Refining a minibinder against the phosphohistidine phosphatase SixA

The binder covers a surface of SixA built mostly from loops, where charged and polar side chains lie alongside leucines and a tyrosine. This SixA is a phosphohistidine phosphatase from the TACK group of archaea, and its partner is an 89-residue minibinder. All structures and binding effects described here come from computation, with none measured in the laboratory.

Target sequence: MRRLYIMQHGKAYPKEVDPDRKLTEEGIRETQAIARFLASKHVKISKIFHSGKTRARMTAEIIGEILNVKDIYEAEGLSPLDDPNIWARKVGEFDEDIMLVGHLPHLSKLVTVLLNVDREAVKIRYSGILCLLDEDGRWIIEWYVTPDLI

Starting binder: MKRIEIFHEKLGDDKVKITLVDPSGNKEELIVKMDSESQQEFMSEAEKAAIAVGDDDPENALNRLGAELMELFPKHAQSIKEAFDSYLN

Folding the sequences together gives this model.
Amino acid sequence: MRRLYIMQHGKAYPKEVDPDRKLTEEGIRETQAIARFLASKHVKISKIFHSGKTRARMTAEIIGEILNVKDIYEAEGLSPLDDPNIWARKVGEFDEDIMLVGHLPHLSKLVTVLLNVDREAVKIRYSGILCLLDEDGRWIIEWYVTPDLI
Amino acid sequence: MKRIEIFHEKLGDDKVKITLVDPSGNKEELIVKMDSESQQEFMSEAEKAAIAVGDDDPENALNRLGAELMELFPKHAQSIKEAFDSYLN
């Protein structure tokens, strides 16, 4: 069975404070904490795709460093206002476990499409990670963790 | 319950207008100014509308508003996306 990991980037500075909108210290700490938690549970991820925005790339890099994922890529279709159907179709091209690091509301809409539901089903938090399980061509929620739960 | 809206109007030489509106008040109308000042005025109204949404995070509220506007007013979707992407990127 294949797993899909969906992660919102960590807390980042507003544009007015940092034009690059890097992760805050808290965002880094929370992302590191969640990554270490996944490592302690022996979660394996083959590839990480992120939107290319600094806050998403930094988040992906922290995950990759702690979980030893070398294949980290910038991909189109993961920005806040991108069409969720792009990745809803694209995830089916992978025979391995992958992670998407992105933004709201895109990730919420992507999840509604993947779960085949009519409206937001998961309140995706900063540095929160949702695990979807592919059961015979249908995605279901296996688990969801956020920094404040660990 | 009412949401979205926006408005503005100011019709000087460089125009403005805007409007938008929905849920179920429909409308649309327009913005006719192809400069950055017009986009700033649009985003200023968008920020006001996003505050009324009352999301737990102002930035997420603004992006959620952007996505709703694009769905409700597909004729202007690209302009809306560009304004929001540019403002929040």
């Amino acid at each position: 069975m294949r797993r899909l990991y969906i992660m919102q980037h960590g807390k980042a500075y507003p544009k007015e404070v940092d034009p690059d909108r890097k992760l805050t210290e808290e965002g880094i700490r929370e992302t590191q904490a969640i990554a270490r938690f996944l490592a302690s549970k022996h979660v394996k991820i083959s590839k990480i795709f992120h939107s290319g925005k600094t806050r998403a790339r930094m988040t992906a890099e922290i995950i990759g460093e702690i979980l030893n994922v070398k294949d980290i890529y910038e991909a189109e279709g993961l920005s806040p206002l991108d069409d969720p159907n792009i990745w809803a179709r694209k995830v089916g091209e992978f025979d391995e476990d992958i992670m998407l690091v992105g933004h709201l509301p895109h990730l919420s809409k992507l999840v509604t499409v993947l779960l085949n539901v009519d409206r937001e089903a998961v309140k995706i938090r900063y540095s929160g990670i949702l695990c979807l399980l592919d059961e015979d061509g249908r995605w279901i929620i296996e688990w969801y963790v956020t920094p404040d739960l660990i | 319950m009412k949401r979205i809206e926006i408005f503005h109007e100011k019709l000087g030489d460089d125009k403005v207008k805007i409007t938008l509106v929905d849920p179920s008040g429909n409308k649309e109308e327009l913005i006719v100014k192809m400069d950055s000042e017009s986009q700033q005025e649009f985003m200023s109204e968008a920020e006001k509308a996003a505050i009324a949404v009352g999301d737990d995070d102002p930035e997420n509220a603004l992006n959620r508003l952007g996505a709703e506007l694009m769905e409700l007013f597909p004729k202007h979707a690209q302009s809306i996306k560009e304004a929001f992407d540019s403002y929040l990127n």

In the starting model, the binder engages through its second and third helices and the loop preceding them. Its M70, K81 and F84 gather around target L81, its N60 rests on target L104, and its E59 pairs with target R21. Each variant is made from and compared with the reference, the best design so far, which at first is the starting binder.

N60R+L88K changes the asparagine lying against target L104 and a leucine whose backbone hydrogen-bonds to target R21. The pair is predicted to be very harmful. No reliable binding pose emerges, so there are no new contacts to inspect. Added positive charge may suit the surroundings of target R21 poorly.

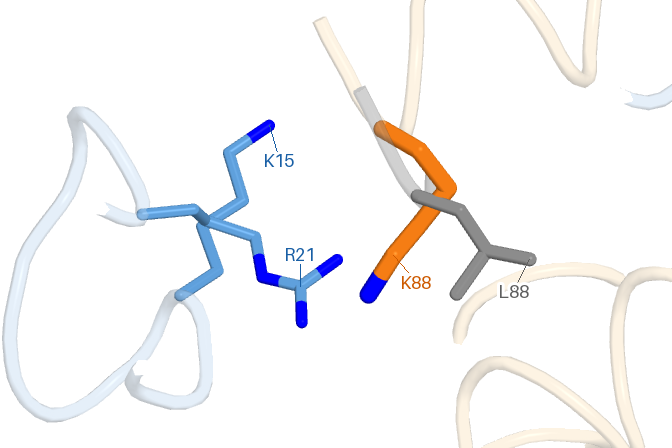
Binder mutation L88K near target K15 and R21, with the old side chain in gray, the new one in orange and target residues in blue. In every panel, a dashed line is a polar contact in that particular model; some don't hold up in repeat predictions, and the text doesn't count them.

K81S+N89M replaces a lysine that touches target L81 and forms a salt bridge with target D82, along with the terminal asparagine, which only grazes the target. This too is predicted to be very harmful, and the binder's placement becomes uncertain. Serine has neither the reach nor the charge of lysine, which may explain part of the loss.

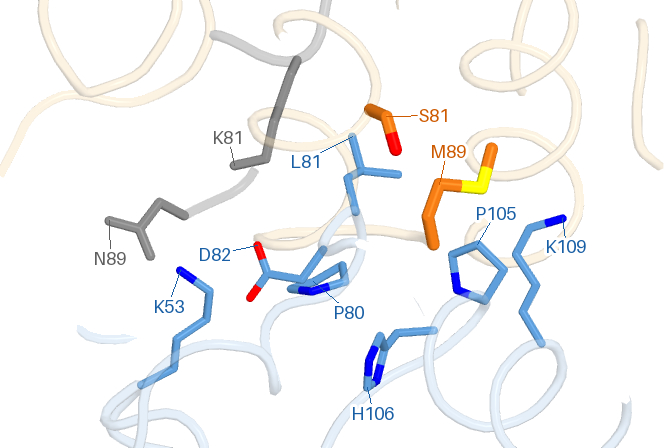
Binder mutations K81S+N89M, with target residues including K53, L81 and D82.

E5D+D56E shortens a strand residue with no lasting target contact and lengthens a loop residue paired with target R125. The variant is predicted to be helpful and becomes the reference. Neither new side chain holds a steady contact, although binder Y87 now leans on target K15. The contacts offer no clear explanation for the gain.

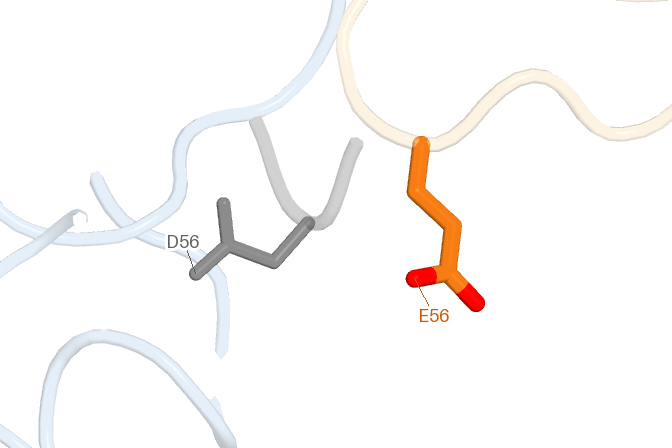
Binder mutation D56E, with no target residue near enough to be drawn.

E56N+M70L neutralizes that loop glutamate and swaps the second-helix methionine resting on target L81. The prediction is that this is very harmful, with no dependable pose. Branched leucine may fit against target L81 less well than flexible methionine, but the lost charge could also matter.

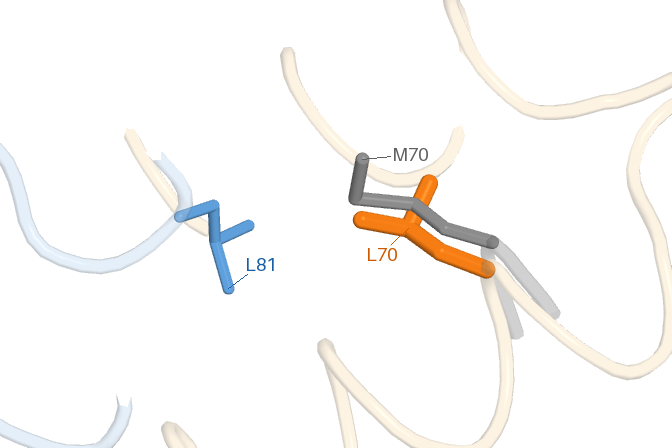
Binder mutation M70L beside target L81.

E59S+N60M alters neighbors in the second helix. In the reference, E59 forms salt bridges with target R21 and R55, while N60 hydrogen-bonds to target Q8 and Y126 and touches L104. The change is predicted to be harmful. S59 keeps only a hydrogen bond to target R21, and M60 only the packing against target L104. The lost polar interactions probably outweigh new contacts made by binder N26 and N63.

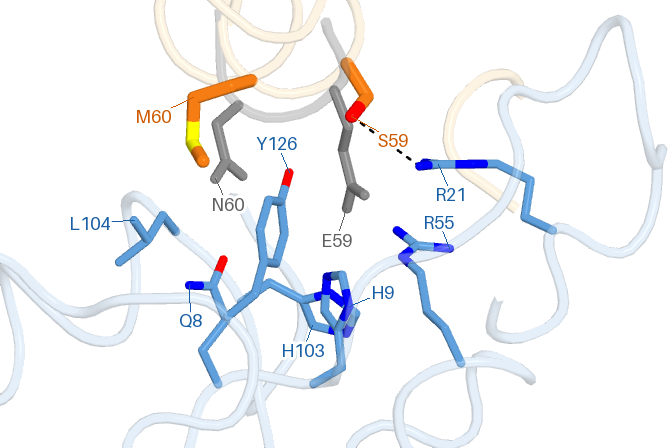
Binder mutations E59S+N60M among target Q8, R21, R55, L104 and Y126.

D57Y+K81Y puts tyrosines in place of the loop aspartate bonded to target Y126 and the lysine lying across target L81 and D82. Together they are predicted to be very harmful, leaving no trustworthy pose. Bulky neutral rings may fit poorly here, and tyrosine cannot reproduce the lysine's salt bridge.

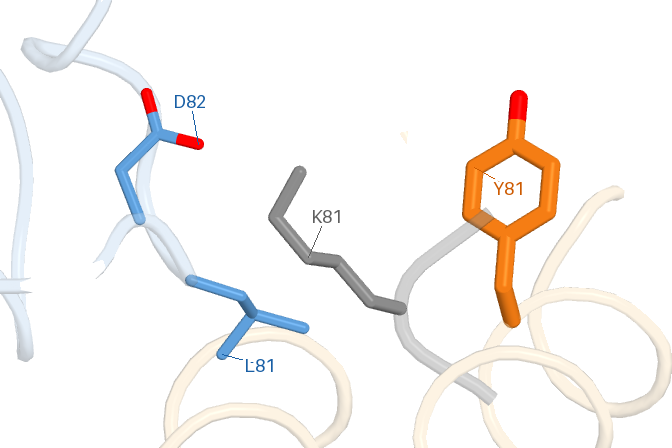
Binder mutation K81Y beside target L81 and D82.

E59Q+D85Y removes the charge facing target R21 and R55, plus a third-helix aspartate close to the like-charged target D82. The variant is predicted to be very harmful, and no convincing complex forms in the model. Glutamine preserves the size of glutamate but cannot form its salt bridges, a plausible cause, though the tyrosine may contribute.

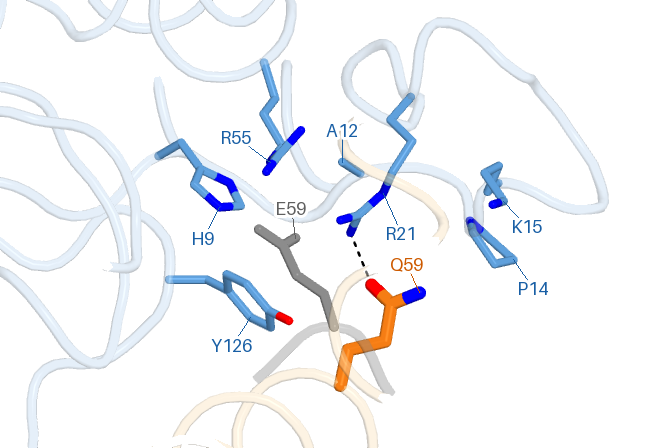
Binder mutation E59Q, with target residues including H9, R21 and R55.

E59R+N89D reverses that same charge and changes the terminal asparagine, which in this reference hydrogen-bonds to the backbone of target P19 and, through its own backbone, to target K53 and R55. The outcome is predicted to be harmful. The binder shifts, R59 finds no steady partner, and D89 pairs with target R21 while reaching Q8, H9, L104 and Y126. Binder D57 loses its hold on target Y126, and binder N60 its packing on target L104. The basic patch seems to recruit another acid at the expense of the earlier fit.

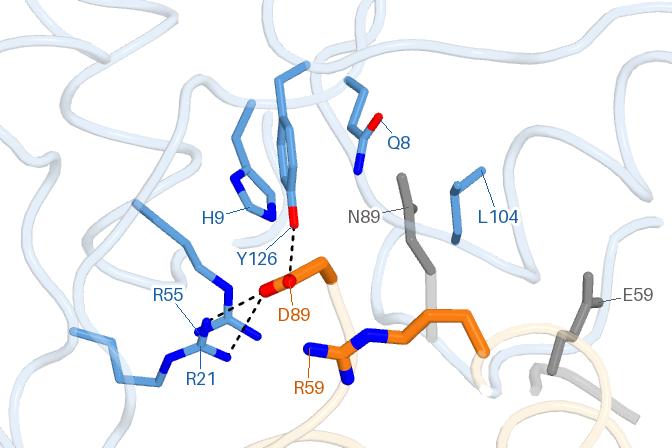
Binder mutations E59R+N89D with target Q8, H9, R21, R55, L104 and Y126.

N60M+K81D takes away the amide bonded to target Q8 and Y126 and reverses the charge paired with target D82. It is predicted to be very harmful, with no reliable pose. N60M cost less in its earlier pairing, so repulsion between binder D81 and target D82 is a reasonable suspect.

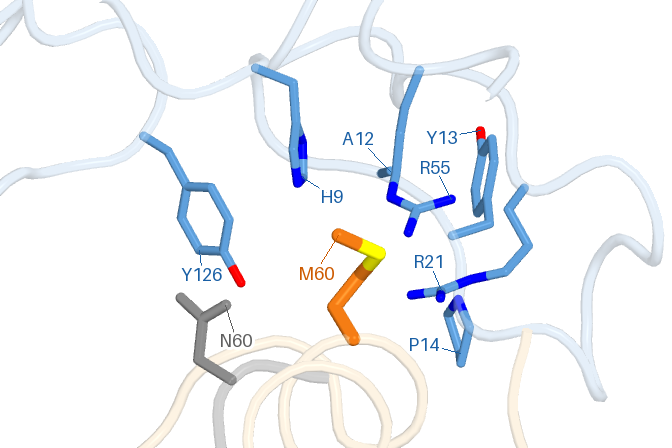
Binder mutation N60M, with target residues including H9, R21, R55 and Y126.

K48R+E71D preserves both charges, at a first-helix lysine that brushes target E16 and a second-helix glutamate paired with target K109. The variant is predicted to be harmless, performing about the same, and the reference stays. R48 has no steady contact, while D71 keeps the salt bridge, which apparently tolerates a shorter acid.

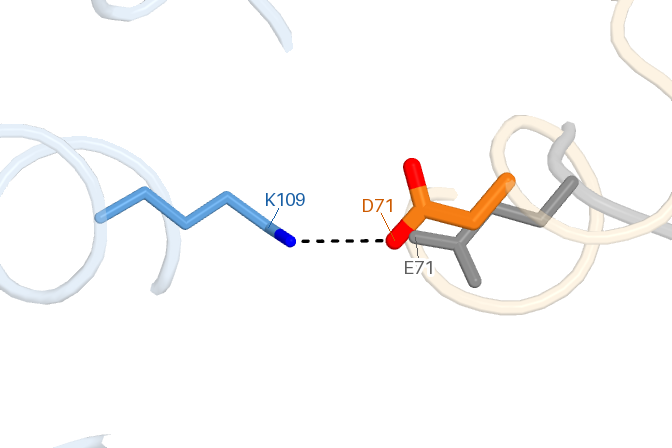
Binder mutation E71D beside target K109.

F84I+N89T changes the third-helix ring resting on target L81 and the terminal residue bonded to target P19, K53 and R55. This combination is predicted to be harmful. I84 still meets target L81, but T89 merely skims P19 and K53. The lost hydrogen bonds, a smaller hydrophobic surface, or both could be responsible.

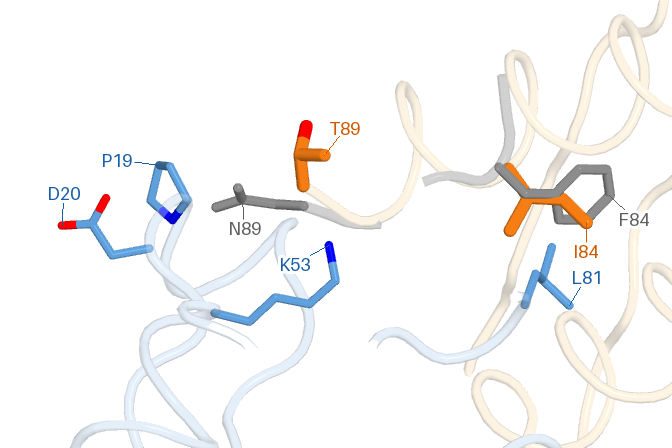
Binder mutations F84I+N89T with target P19, D20, K53 and L81.

E56Q+N89I neutralizes the loop glutamate, which has no steady partner, and makes the hydrogen-bonding terminal residue hydrophobic. It is predicted to be harmful. I89 retains only the backbone bond to target R55, suggesting a looser attachment at the end of the chain, though E56Q may share the cost.

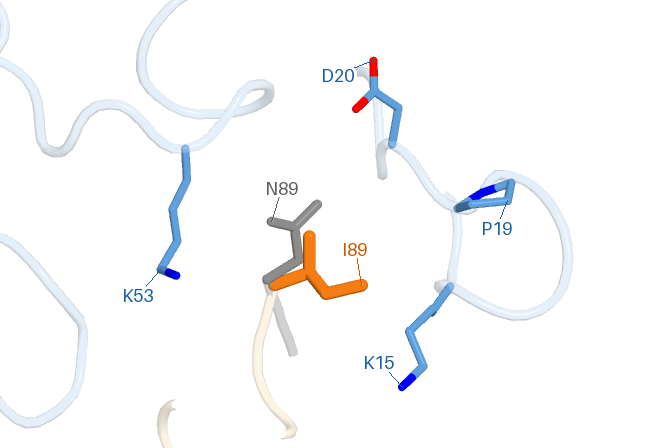
Binder mutation N89I near target K15, P19, D20 and K53.

E56D+D85N returns the unpaired loop glutamate to aspartate and removes the negative charge near target D82. The pair is predicted to be harmful. D56 has no lasting contact, N85 only grazes target L81, and binder Y87 stops leaning on target K15. That packing appeared alongside E56, hinting that the longer acid influences how the binder sits.

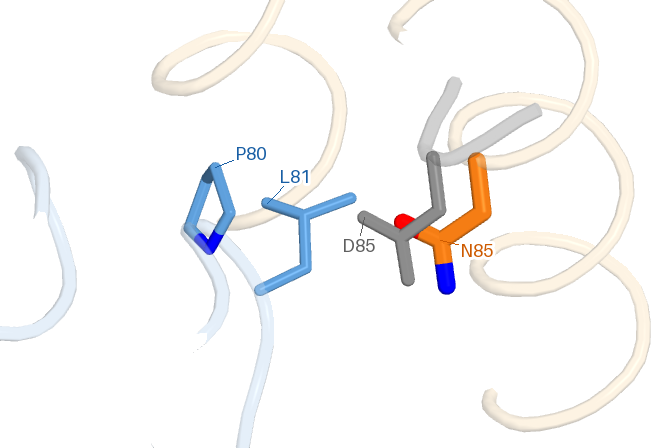
Binder mutation D85N near target P80 and L81.

E47K+D85W replaces acids that each lie near a target acid. E47, in the first helix, sits by target E16 and bonds to the backbone of target K15, while D85 sits by target D82. The result is predicted to be very harmful, and the binder cannot be placed with confidence. Any relief from repulsion may be outweighed by a lost hydrogen bond or the bulk of tryptophan.

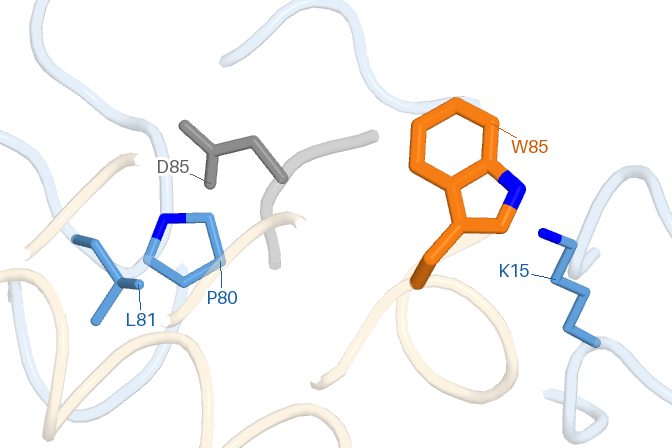
Binder mutation D85W with target K15, P80 and L81.

P58M+K75E changes residues in the second and third helices, neither in steady contact with the target. The variant is predicted to be very helpful and becomes the reference. The new residues also lack steady contacts, but binder E47 gains a salt bridge with target R21, and binder E56 gains one with target K11 while nearing the like-charged E26. Binder D57 loses its packing against target Y126. The benefit is probably indirect, perhaps from a backbone freed of proline or a more negative charge facing a largely basic site.

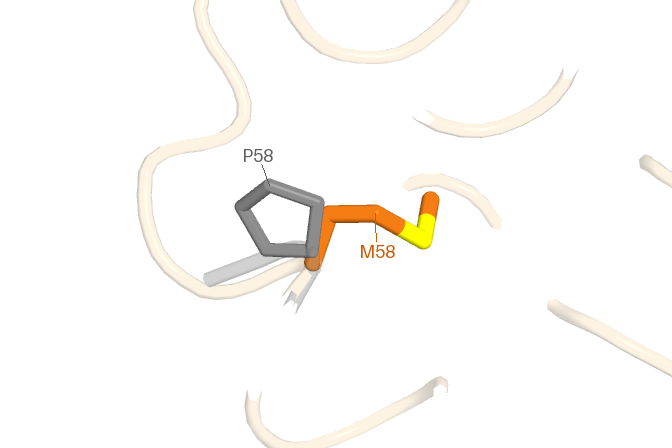
Binder mutation P58M, with no target residue close enough to show.

N60Y+D85Y places tyrosines at the asparagine bonded to target Q8 and Y126 and the aspartate near target D82. These mutations are predicted to be very harmful, giving no credible pose. A large ring may not fit where the small amide bonds, although D85Y could also be at fault.

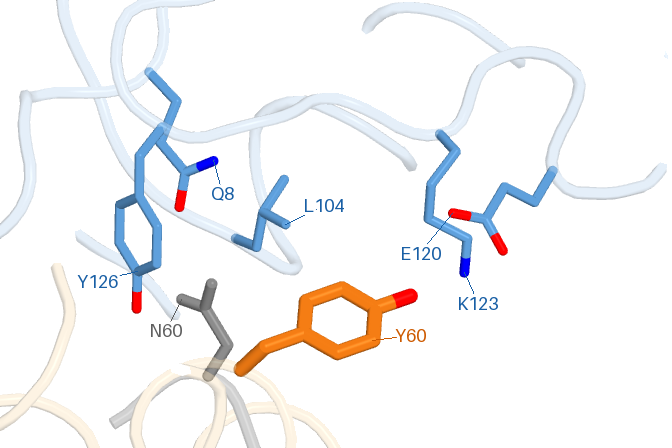
Binder mutation N60Y with target Q8, L104, E120, K123 and Y126.

A61K+E82N alters a second-helix alanine and a third-helix glutamate, both without steady target contacts. The variant is predicted to be helpful and becomes the reference. Neither new residue engages the target steadily. Elsewhere, the backbones of binder E56 and N89 gain hydrogen bonds to target Y126 and K53, respectively, and binder R64 recovers its starting salt bridge with target E120. A small adjustment of the helices may be the cause.

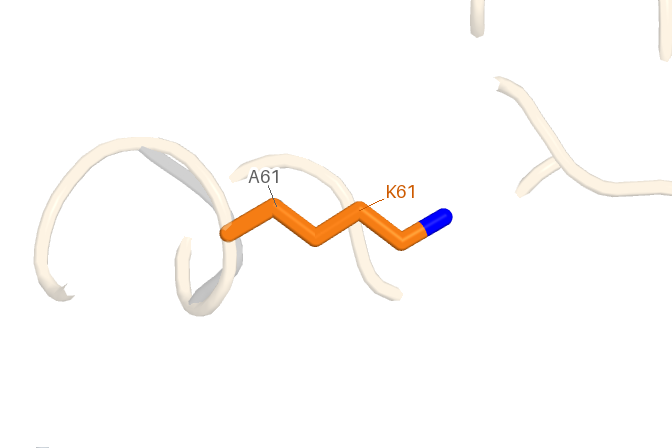
Binder mutation A61K, with no target residue within drawing range.

This reference is the best design overall. It carries E5D+D56E+P58M+A61K+K75E+E82N, a set predicted to be very helpful relative to the start.

Final binder: MKRIDIFHEKLGDDKVKITLVDPSGNKEELIVKMDSESQQEFMSEAEKAAIAVGDEDMENKLNRLGAELMELFPEHAQSIKNAFDSYLN

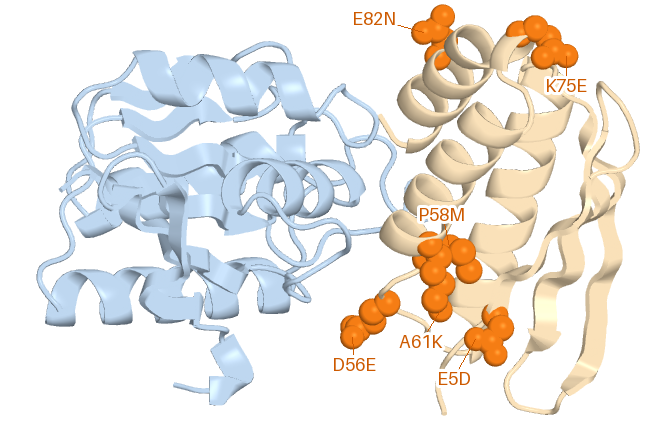
The whole final complex, with the target in pale blue, the binder in pale orange and side chains that differ from the start as orange spheres.

Because mutations came in pairs, preferences at single positions remain inferences. The predictions favor an acid at binder position 59 facing target R21 and R55, a small amide at 60 bonding to target Q8 and Y126, and aspartate at 57 beside target Y126. They favor binder M70 and F84 around target L81, with a lysine at binder position 81 that also reaches target D82. They also support glutamates at binder positions 47 and 56, aspartate at 85 and asparagine at 89, while either acid appears acceptable at 71.

The predictions argue against removing or reversing the charges at binder positions 59 and 81, adding bulky rings at 57, 60, 81 or 85, and assuming that every acid near a target acid should go. The predicted gains come from keeping the central contacts while adjusting the loop at 56 and positions that do not steadily touch the target.